User: The target is the phosphopantetheine attachment site from Actinomycetes, and the binder is an antibody Fv.
Target sequence: MSLRDHVIRLVVESSGGAVSLADLDAAGGSLTAVGYGSLAYMRLIDAIENELGVYVDQDADPHALSTVDKLVEFVDG
Starting heavy-chain and light-chain sequences: VH: EVQLVQSGAEVKKPGESLRISCKGSGYDFTRALIEWVRQMPGKGLEWMGDIYPRFSIINYSPSFQGHVTISADKSISTAYLQWSSLKASDTAMYYCARARRDPPSGFDYWGQGTLVTVSS VL: DIVMTQTPLSLPVTPGEPASISCKSSQSLYSEYFGLDLLTWYLQKPGQSPQLLIYWGSKRASGVPDRFSGSGSGTDFTLKISRVEAEDVGVYYCQNLYNFLFTFGQGTKLEIK

Predicted structure:
Amino acid sequence: MSLRDHVIRLVVESSGGAVSLADLDAAGGSLTAVGYGSLAYMRLIDAIENELGVYVDQDADPHALSTVDKLVEFVDG
Amino acid sequence: EVQLVQSGAEVKKPGESLRISCKGSGYDFTRALIEWVRQMPGKGLEWMGDIYPRFSIINYSPSFQGHVTISADKSISTAYLQWSSLKASDTAMYYCARARRDPPSGFDYWGQGTLVTVSS
Amino acid sequence: DIVMTQTPLSLPVTPGEPASISCKSSQSLYSEYFGLDLLTWYLQKPGQSPQLLIYWGSKRASGVPDRFSGSGSGTDFTLKISRVEAEDVGVYYCQNLYNFLFTFGQGTKLEIK
């Protein structure tokens, strides 16, 4: 599984099913555009840290977490 | 013991600014959401929005987007609700609450409320 | 966003009698990911902050008496009180936790008649 595919899976799963893969694709990977709420973000960040072993710095710019592509860049370093 | 303690009651005039606070203790403030809920006199509960304090990630109800500002200072375990220009219709009780994480199971601890009165 | 509709809005009850409150959502609150209905009930007693009563449609919060029960799934949920006591007076709210816009129902005011 590619890093991008793994991040996409975590995004969809962390929404608890409220955001589908199709919704995310239609929005061009924008979490903002699909209404990705604060609760979903909290779950997503926990999942990234636990499954991908990457610590998300508390001083990170929230905009760096706003799209799938940006999340992949963030995780990949 | 988990506690949410809100700032005291406010009496304001239309057009004035206001910031009210909600201080959390007894848990890791950065690892739970803070929710804001309005209750107009004699009316029901209205969800206003929330914040994930660790990254200041905010989600607003469409009804409140652009009308209030939610923020947090995680260094002092405090969330804020702010108006730049109050209206008489902002007269209400304002509650903060903590949302439980995973799976979503509601708002388990509530502040005591902050009564905001805006005289017309 | 998901609209939560409660009925009745006012519920006068004789002490010792059962009470039933309906909550309907404009779309399903069932999460396939969690296997749970993301529906919560609160009680706000006169002059108090709201308190968590039921979550996941049917799970009682800690300290909630077993005369309170929640049932239903998907879009239709019910809160029941098997025998109403004087201390149960207040306003009952349902709430959606599915779509991150955590909307409340209008409230049901339970009163002793």
Every structure and outcome we discuss is computed by a structure prediction model; no assay has measured any of it. Residues are numbered sequentially along each chain. Trial 1 is heavy-chain p.Asn59Leu / light-chain p.Tyr33Gly. Asn59, in CDR-H2, packs against target Gly37, and its backbone hydrogen-bonds to target Ser38. Tyr33, in CDR-L1, packs on target Glu13 and Gly16. Is predicted binding preserved, improved, or reduced following these edits?

Advisor: Improved, by the prediction, so both edits join the parent. Leu59 keeps the backbone hydrogen bond to Ser38 but loses Gly37. Gly33 has no side chain to pack, yet its backbone now hydrogen-bonds to the backbone of Gly16. Elsewhere, heavy-chain Phe55 gains target Ala60 and Leu65. Perhaps losing the bulky Tyr33 lets that loop sit closer, but the trial doesn't separate the two edits.

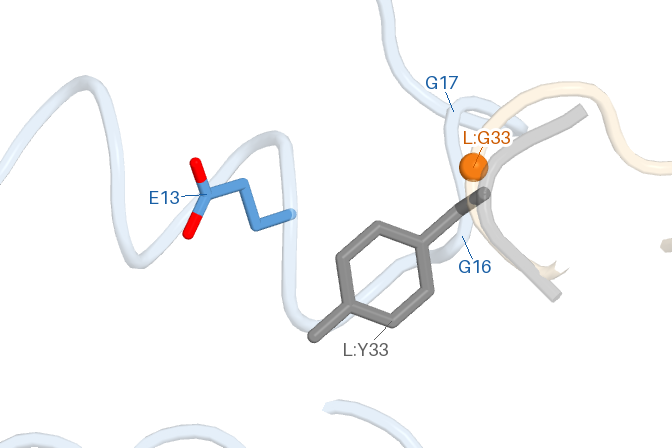
Light-chain p.Tyr33Gly beside target Glu13, Gly16 and Gly17, with the old side chain gray, the new residue orange and the target blue. The close-ups each come from a single predicted structure, whose polar contacts are dashed; the text follows the consensus of the predictions, so the two can differ.

User: Trial 2 is heavy-chain p.Tyr52Phe / light-chain p.Ser31Thr. Tyr52, in CDR-H2, packs on target Tyr41 and Met42. Ser31, in CDR-L1, hydrogen-bonds to the backbone of target Gly16. Does the pair improve modelled complementarity at the interface?

Advisor: No, predicted binding worsens, and by a lot; the parent stands. Phe52 still packs on Met42 but loses Tyr41, and Thr31 only grazes Gly16, without the hydrogen bond. Both edits are small, so the likely cost is polar: a hydroxyl gone from one position and a hydrogen bond from the other. Which matters more is unresolved.

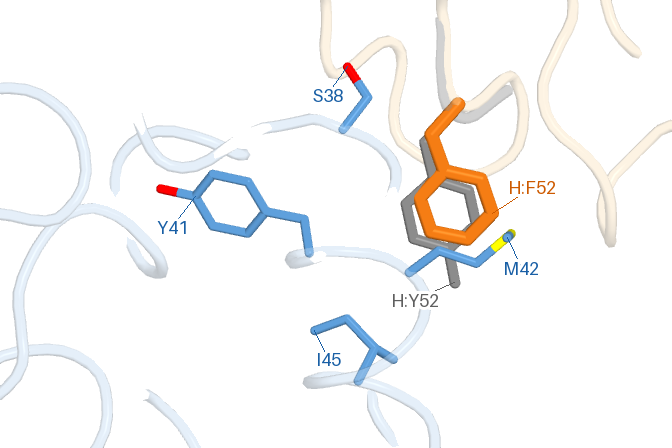
Heavy-chain p.Tyr52Phe near target Ser38, Tyr41, Met42 and Ile45.

User: Trial 3 is heavy-chain p.Asp102Gln / p.Pro104Met, both in CDR-H3. Asp102 forms a salt bridge with target Arg43, and Pro104 packs on target Leu39. Do these edits do anything to predicted binding at all?

Advisor: Yes, they are predicted to weaken it, and the parent is unchanged. Gln102 makes only slight contact with Arg43, while Met104 packs on both Leu39 and Arg43. The added packing doesn't make up the difference. A plausible reason is that neutral glutamine cannot replace aspartate's charge opposite Arg43.

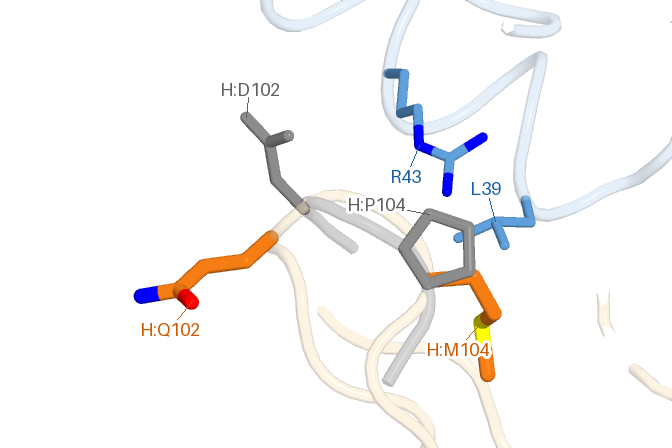
Heavy-chain p.Pro104Met and p.Asp102Gln near target Leu39 and Arg43.

User: Trial 4 is heavy-chain p.Asp50Asn / p.Arg100Lys. Asp50, in CDR-H2, hydrogen-bonds to target Ser38. Arg100, in CDR-H3, lightly touches target Leu39 and Met42. Should this pair go into the affinity-maturation round?

Advisor: No; it seems to undermine binding badly in the prediction, and the parent stays. Asn50 keeps the hydrogen bond to Ser38, and Lys100 loses its light contacts. Those changes look too small for so large a drop. Asparagine does lack aspartate's negative charge, which may matter, but the contacts alone don't explain the result.

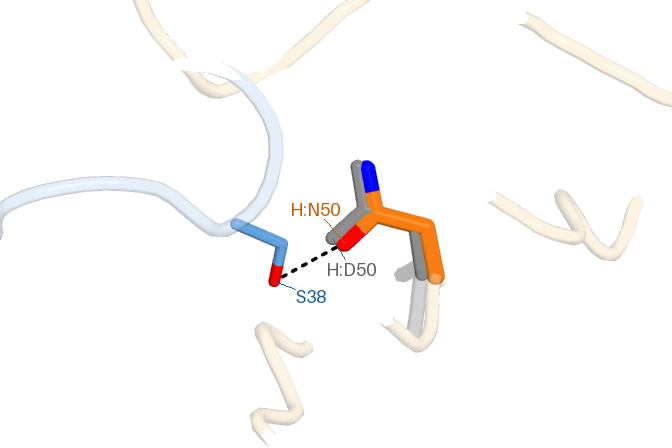
Heavy-chain p.Asp50Asn facing target Ser38.

User: Trial 5 is heavy-chain p.Phe55Thr / p.Pro103Trp. Phe55, in CDR-H2, packs on target Ile45, Val56, Gln58, Ala60 and Leu65. Pro103, in CDR-H3, lightly touches target Arg43. Should I expect the pair to leave predicted binding intact, or change it?

Advisor: Change it, much for the worse; the parent remains. The model can't place this complex with confidence, so no new contacts can be read for Thr55 or Trp103. Threonine is far smaller than phenylalanine and has no ring to fill a greasy pocket, which probably contributes. Trp103's share is unknown.

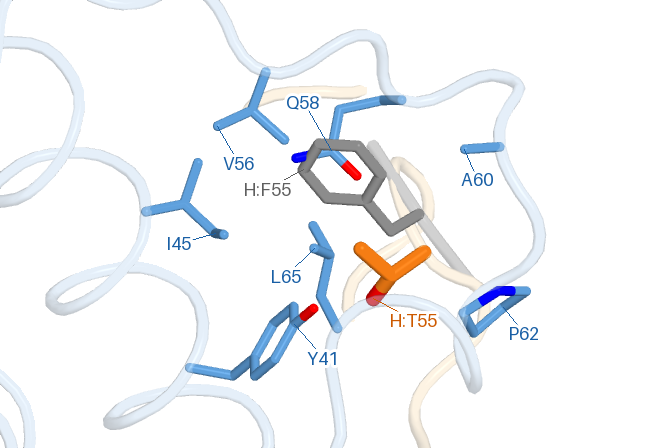
Heavy-chain p.Phe55Thr near target Tyr41, Ile45, Val56, Gln58, Ala60, Pro62 and Leu65.

User: Trial 6 is heavy-chain p.Asp50Gln / light-chain p.Tyr98Ser. Asp50 hydrogen-bonds to target Ser38, and Tyr98, in CDR-L3, packs on target Ala18. Is predicted binding preserved, improved, or reduced?

Advisor: Reduced, and heavily, in the prediction; the parent holds. Gln50 hydrogen-bonds to the Ser38 backbone and packs on that residue, while Ser98 merely brushes Ala18. Heavy-chain Tyr52 also loses target Tyr41. Serine's small side chain explains the lost packing, but the drop can't be assigned to either edit.

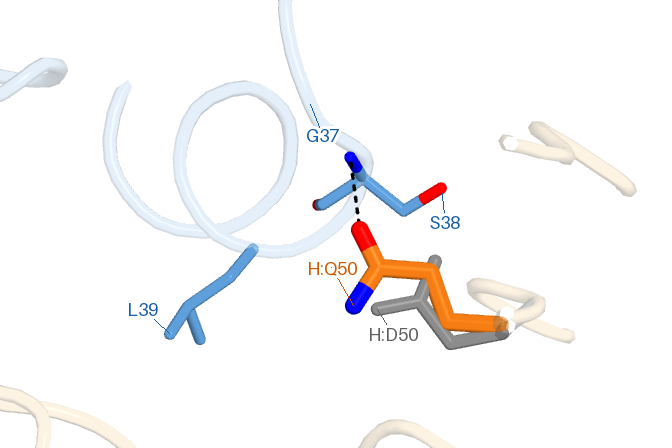
Heavy-chain p.Asp50Gln near target Gly37, Ser38 and Leu39.

User: Trial 7 is heavy-chain p.Arg100Gly / p.Pro104Glu, both in CDR-H3. Arg100 lightly touches target Leu39 and Met42; Pro104 packs on Leu39. Does the pair improve modelled complementarity with the target?

Advisor: Yes, predicted binding improves, and both edits enter the parent. Gly100 makes no lasting contact. Glu104 packs on target Arg43 and forms a salt bridge with it, while heavy-chain Asp102 gives up its own salt bridge to Arg43. The likely benefit is a negative charge well placed opposite Arg43, though Gly100 may also help.

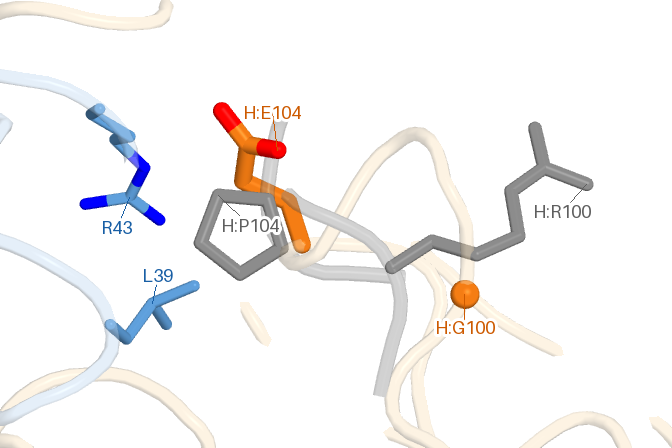
Heavy-chain p.Pro104Glu and p.Arg100Gly near target Leu39 and Arg43.

User: Trial 8 is heavy-chain p.Thr30Ala / p.Tyr52Asp. Thr30, in CDR-H1, lightly touches target Gln58; Tyr52 packs on target Tyr41 and Met42. Do these edits do anything to predicted binding at all?

Advisor: Yes, they are predicted to weaken it, leaving the parent as it was. Asp52 keeps Met42 but loses Tyr41, and Ala30 now grazes Met42 instead of Gln58. Heavy-chain Phe55 also loses target Asp57 and Leu65. A small, charged aspartate is probably a poor stand-in for an aromatic ring beside Met42.

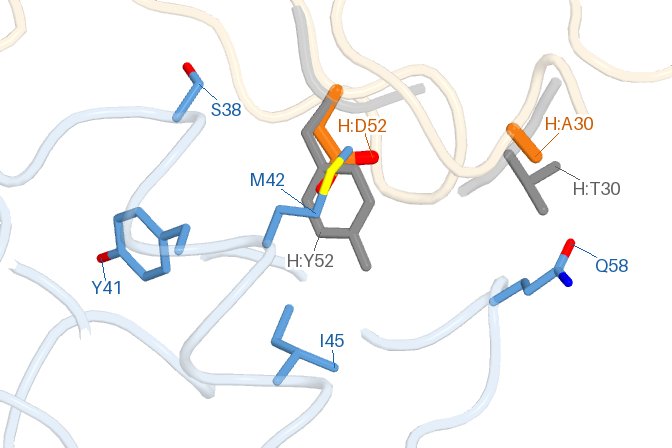
Heavy-chain p.Tyr52Asp and p.Thr30Ala near target Ser38, Tyr41, Met42, Ile45 and Gln58.

User: Trial 9 is heavy-chain p.Leu33Phe / p.Pro103Ala. Leu33, in CDR-H1, packs on target Ser38, Leu39 and Met42. Pro103, in CDR-H3, packs on Leu39 and Met42. Should this pair go into the affinity-maturation round?

Advisor: No; it seems to undermine binding severely in the prediction, and the parent stays. The model finds no placement it trusts, so the new contacts are unknown. Phenylalanine is bulkier than leucine and may not fit that space, but Pro103Ala could share the blame.

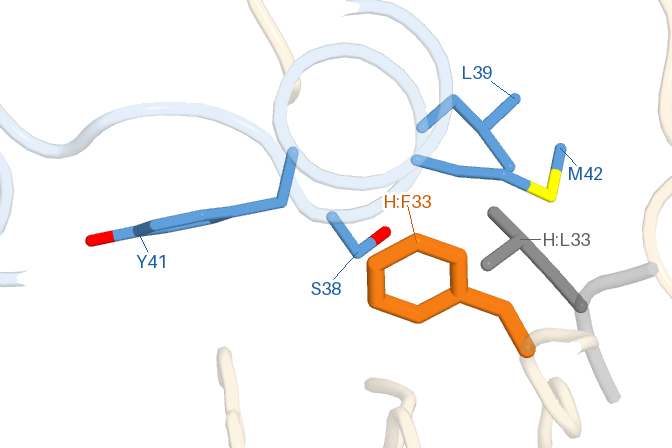
Heavy-chain p.Leu33Phe near target Ser38, Leu39, Tyr41 and Met42.

User: Trial 10 is heavy-chain p.Ala32Val / light-chain p.Tyr98Leu. Ala32, in CDR-H1, lightly touches target Met42; Tyr98 packs on target Ala18. Should I expect the pair to leave predicted binding intact, or change it?

Advisor: Change it, for the worse; the parent is kept. Val32 still just touches Met42, but Leu98 has no stable target contact. Leucine is greasy enough, so what it lacks is tyrosine's ring and hydroxyl, a likely reason for the lost contact with Ala18.

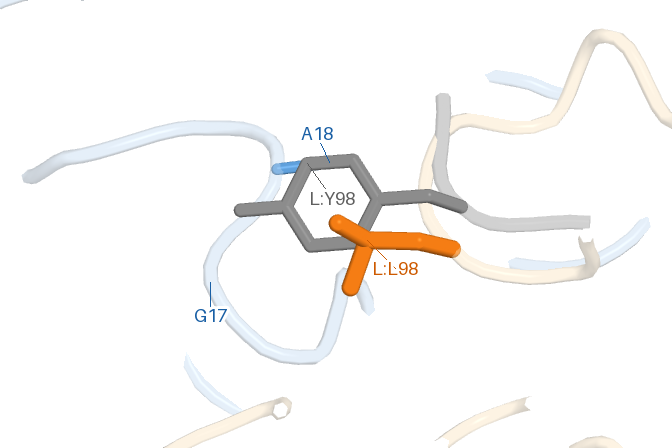
Light-chain p.Tyr98Leu near target Gly17 and Ala18.

User: Trial 11 is heavy-chain p.Asp50Ser / p.Tyr52Asp. Asp50 hydrogen-bonds to target Ser38, and Tyr52 packs on target Tyr41 and Met42. Is predicted binding preserved, improved, or reduced?

Advisor: Reduced, by a large margin in the prediction, with no change to the parent. The whole binder shifts on the target. Ser50 loses the hydrogen bond and only skims Leu39; Asp52 just touches Leu39 and Met42. Heavy-chain Leu33 loses Ser38 and Met42. Two short side chains probably leave this patch poorly filled, though their effects can't be separated.

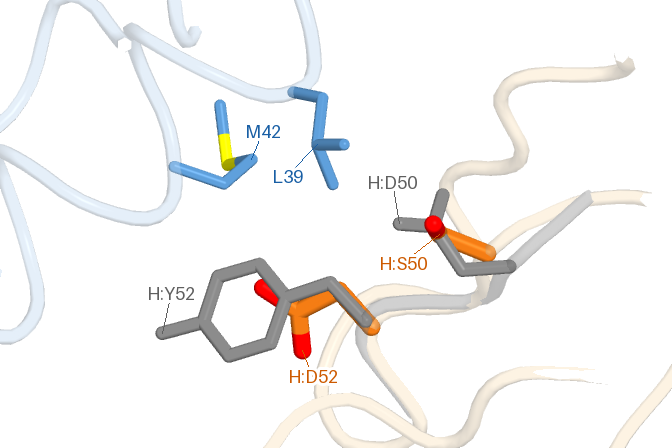
Heavy-chain p.Tyr52Asp and p.Asp50Ser near target Leu39 and Met42, with the old binder laid onto the new pose.

User: Trial 12 is heavy-chain p.Ala32Thr / light-chain p.Phe100Leu. Ala32 lightly touches target Met42. Phe100, in CDR-L3, packs on target Ser15, Ala18, Gly37, Leu39 and Ala40. Does the pair improve modelled complementarity?

Advisor: No, predicted binding worsens greatly, and the parent stands. Thr32 touches Met42 much as alanine did. Leu100 keeps Ala18 and Leu39 but loses Ser15, Gly37 and Ala40. Leucine is smaller and lacks the flat ring, which probably accounts for the lost packing.

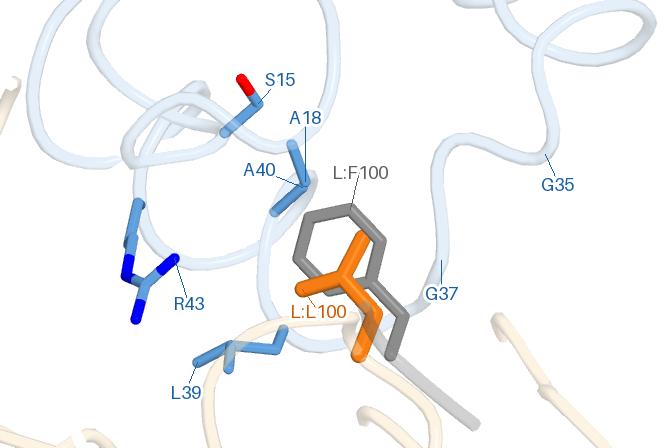
Light-chain p.Phe100Leu near target Ser15, Ala18, Gly35, Gly37, Leu39, Ala40 and Arg43.

User: Trial 13 is heavy-chain p.Ile51Leu / light-chain p.Gly33Phe. Ile51, in CDR-H2, lightly touches target Ser38, and Gly33 lightly touches target Gly16. Do these edits do anything to predicted binding at all?

Advisor: Not really; the prediction is neutral, and the parent is retained. Leu51 behaves like isoleucine. Phe33 packs on target Val12, Glu13, Gly16 and Gly17, but heavy-chain Glu104 loses its salt bridge with Arg43 and Phe55 loses Asp57. The new packing may simply be offset by those losses.

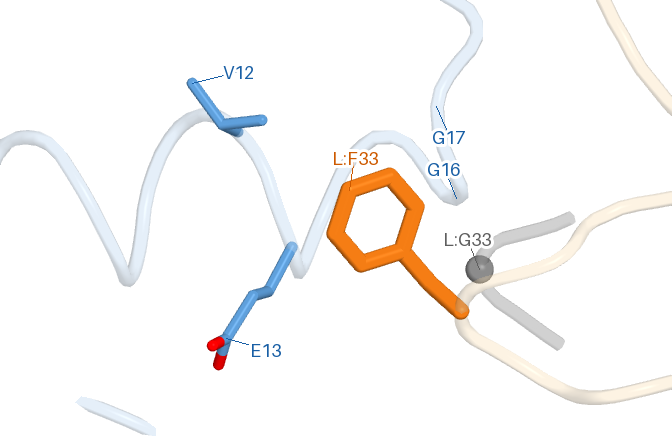
Light-chain p.Gly33Phe near target Val12, Glu13, Gly16 and Gly17.

User: Trial 14 is heavy-chain p.Phe55Gly / light-chain p.Phe100Leu. Phe55 packs on target Ile45, Val56, Asp57, Gln58, Ala60 and Leu65; Phe100 packs on Ser15, Ala18, Gly37, Leu39 and Ala40. Should this pair go into the affinity-maturation round?

Advisor: No; it seems to undermine binding drastically in the prediction, so the parent stays. Gly55 only brushes Gln58, and Leu100 packs on Gly35 alone. Two aromatic anchors are lost at once, a likely cause, though the trial can't weigh one against the other.

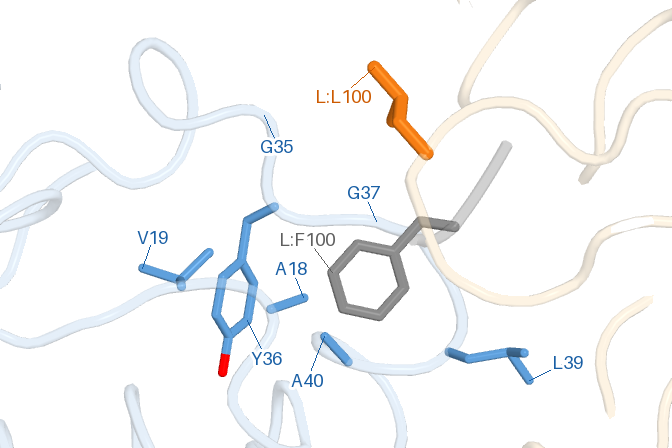
Light-chain p.Phe100Leu near target Ala18, Val19, Gly35, Tyr36, Gly37, Leu39 and Ala40.

User: Trial 15 is heavy-chain p.Tyr52Trp / p.Arg54His, both in CDR-H2. Tyr52 packs on target Tyr41 and Met42. Arg54 forms a salt bridge with target Glu49, hydrogen-bonds to the backbone of Val56 and packs on Gln58. Should I expect predicted binding to stay intact, or change?

Advisor: Change, for the worse; the parent is unaltered. Trp52 keeps both contacts and adds Ile45, but His54 retains only Gln58. Histidine is shorter and mostly uncharged at neutral pH, so it probably can't replace arginine's link to Glu49.

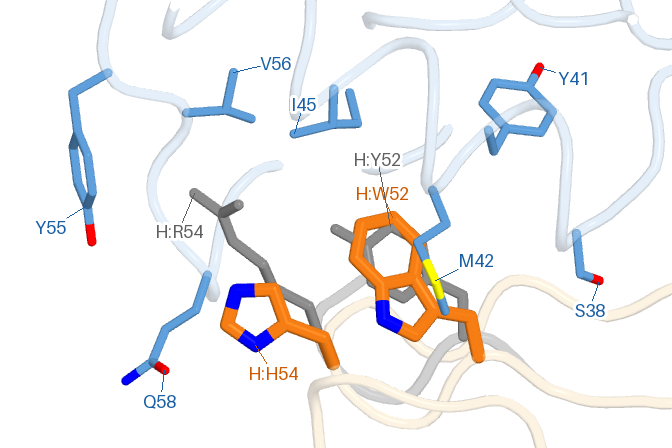
Heavy-chain p.Tyr52Trp and p.Arg54His near target Ser38, Tyr41, Met42, Ile45, Tyr55, Val56 and Gln58.

User: Trial 16 is light-chain p.Leu38Tyr / p.Leu97Tyr, in CDR-L1 and CDR-L3. Neither leucine has a stable target contact. Is predicted binding preserved, improved, or reduced?

Advisor: Improved, by the prediction, and both edits are carried into the parent. Tyr97 packs on target Leu39, and Tyr38 lightly touches Arg43. Heavy-chain Arg101 also gains Met42, although Arg31 loses its salt bridge with Glu49. The larger tyrosines probably reach target surface that the leucines could not.

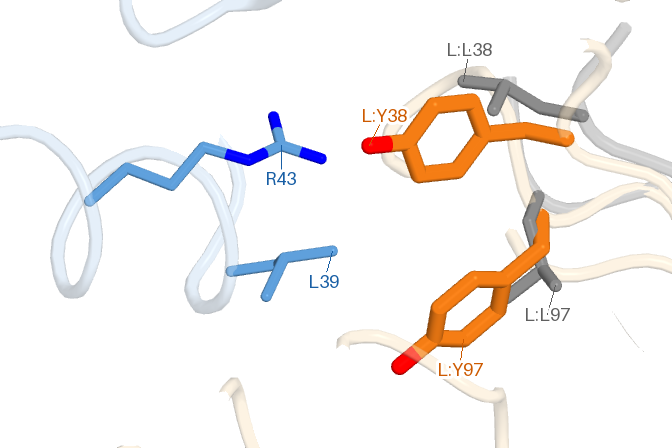
Light-chain p.Leu97Tyr and p.Leu38Tyr near target Leu39 and Arg43.

User: Trial 17 is heavy-chain p.Arg101Asp / light-chain p.Phe100Leu. Arg101, in CDR-H3, forms a salt bridge with target Asp46 and packs on Leu39, Met42 and Arg43, despite sharing Arg43's charge. Phe100 packs on Ser15, Ala18, Gly37 and Ala40. Does the pair improve modelled complementarity?

Advisor: No, predicted binding worsens sharply, and the parent stands. Asp101 packs only on Met42, and Leu100 barely meets Gly35 and Gly37. Light-chain Tyr98 also loses its hydrogen bond to the Gly17 backbone. Aspartate puts a negative charge where Asp46 favors a positive one, a probable part of the cost.

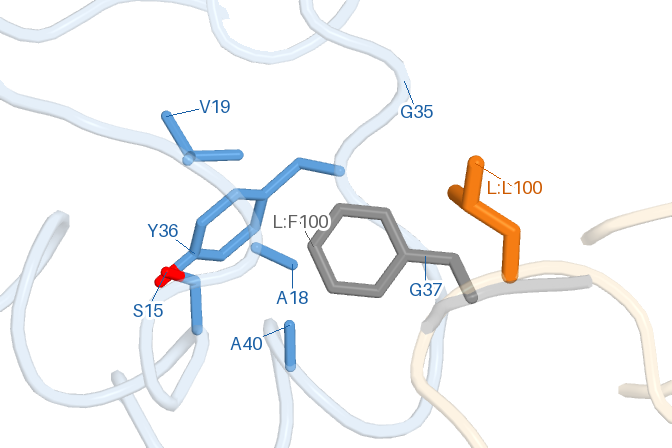
Light-chain p.Phe100Leu near target Ser15, Ala18, Val19, Gly35, Tyr36, Gly37 and Ala40.

User: Which design comes out best overall?

Advisor: The one from trial 16, predicted to bind far better than the start. It carries heavy-chain p.Asn59Leu / p.Arg100Gly / p.Pro104Glu and light-chain p.Tyr33Gly / p.Leu38Tyr / p.Leu97Tyr.
Final heavy-chain and light-chain sequences: VH: EVQLVQSGAEVKKPGESLRISCKGSGYDFTRALIEWVRQMPGKGLEWMGDIYPRFSIILYSPSFQGHVTISADKSISTAYLQWSSLKASDTAMYYCARAGRDPESGFDYWGQGTLVTVSS VL: DIVMTQTPLSLPVTPGEPASISCKSSQSLYSEGFGLDYLTWYLQKPGQSPQLLIYWGSKRASGVPDRFSGSGSGTDFTLKISRVEAEDVGVYYCQNYYNFLFTFGQGTKLEIK

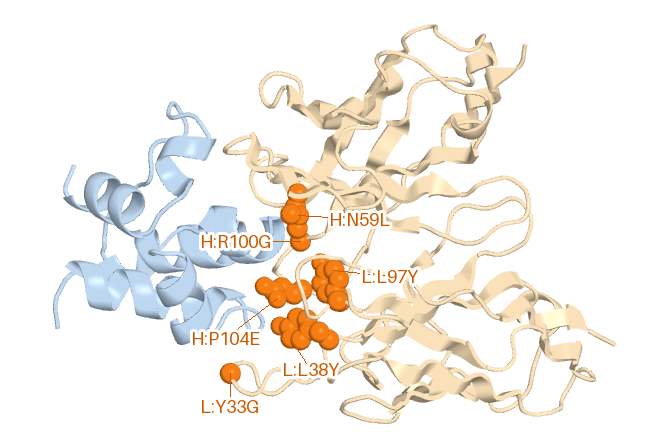
The whole final complex, target pale blue and binder pale orange, with side chains that differ from the start as orange spheres.

User: So what does this target want from a binder?

Advisor: The predictions favor aromatic anchors at both ends of the site. Keep heavy-chain Phe55 against Ile45, Val56 and Leu65, and light-chain Phe100 against Ser15, Ala18, Gly37 and Ala40. Smaller replacements always came with large predicted losses, though never tested alone. Keep heavy-chain Leu33 and Tyr52 over the Met42 patch, and light-chain Tyr98 by Ala18.

Charges should oppose the target's: heavy-chain Arg54 for Glu49, Arg101 for Asp46, and an acid at 104 for Arg43. Keep heavy-chain Asp50 too. Asn and Gln there still hydrogen-bonded to Ser38, yet both trials fared far worse, so that bond alone is no guarantee. Light-chain Ser31 is also best left alone.

There is more freedom at light-chain 33, where glycine arrived with a gain and phenylalanine was neutral, and tyrosine looks favorable at light-chain 38 and 97. Avoid shrinking the aromatic anchors, reversing charges, or counting new contacts without checking what is lost elsewhere. Since every trial paired two edits, the credit for each one remains provisional.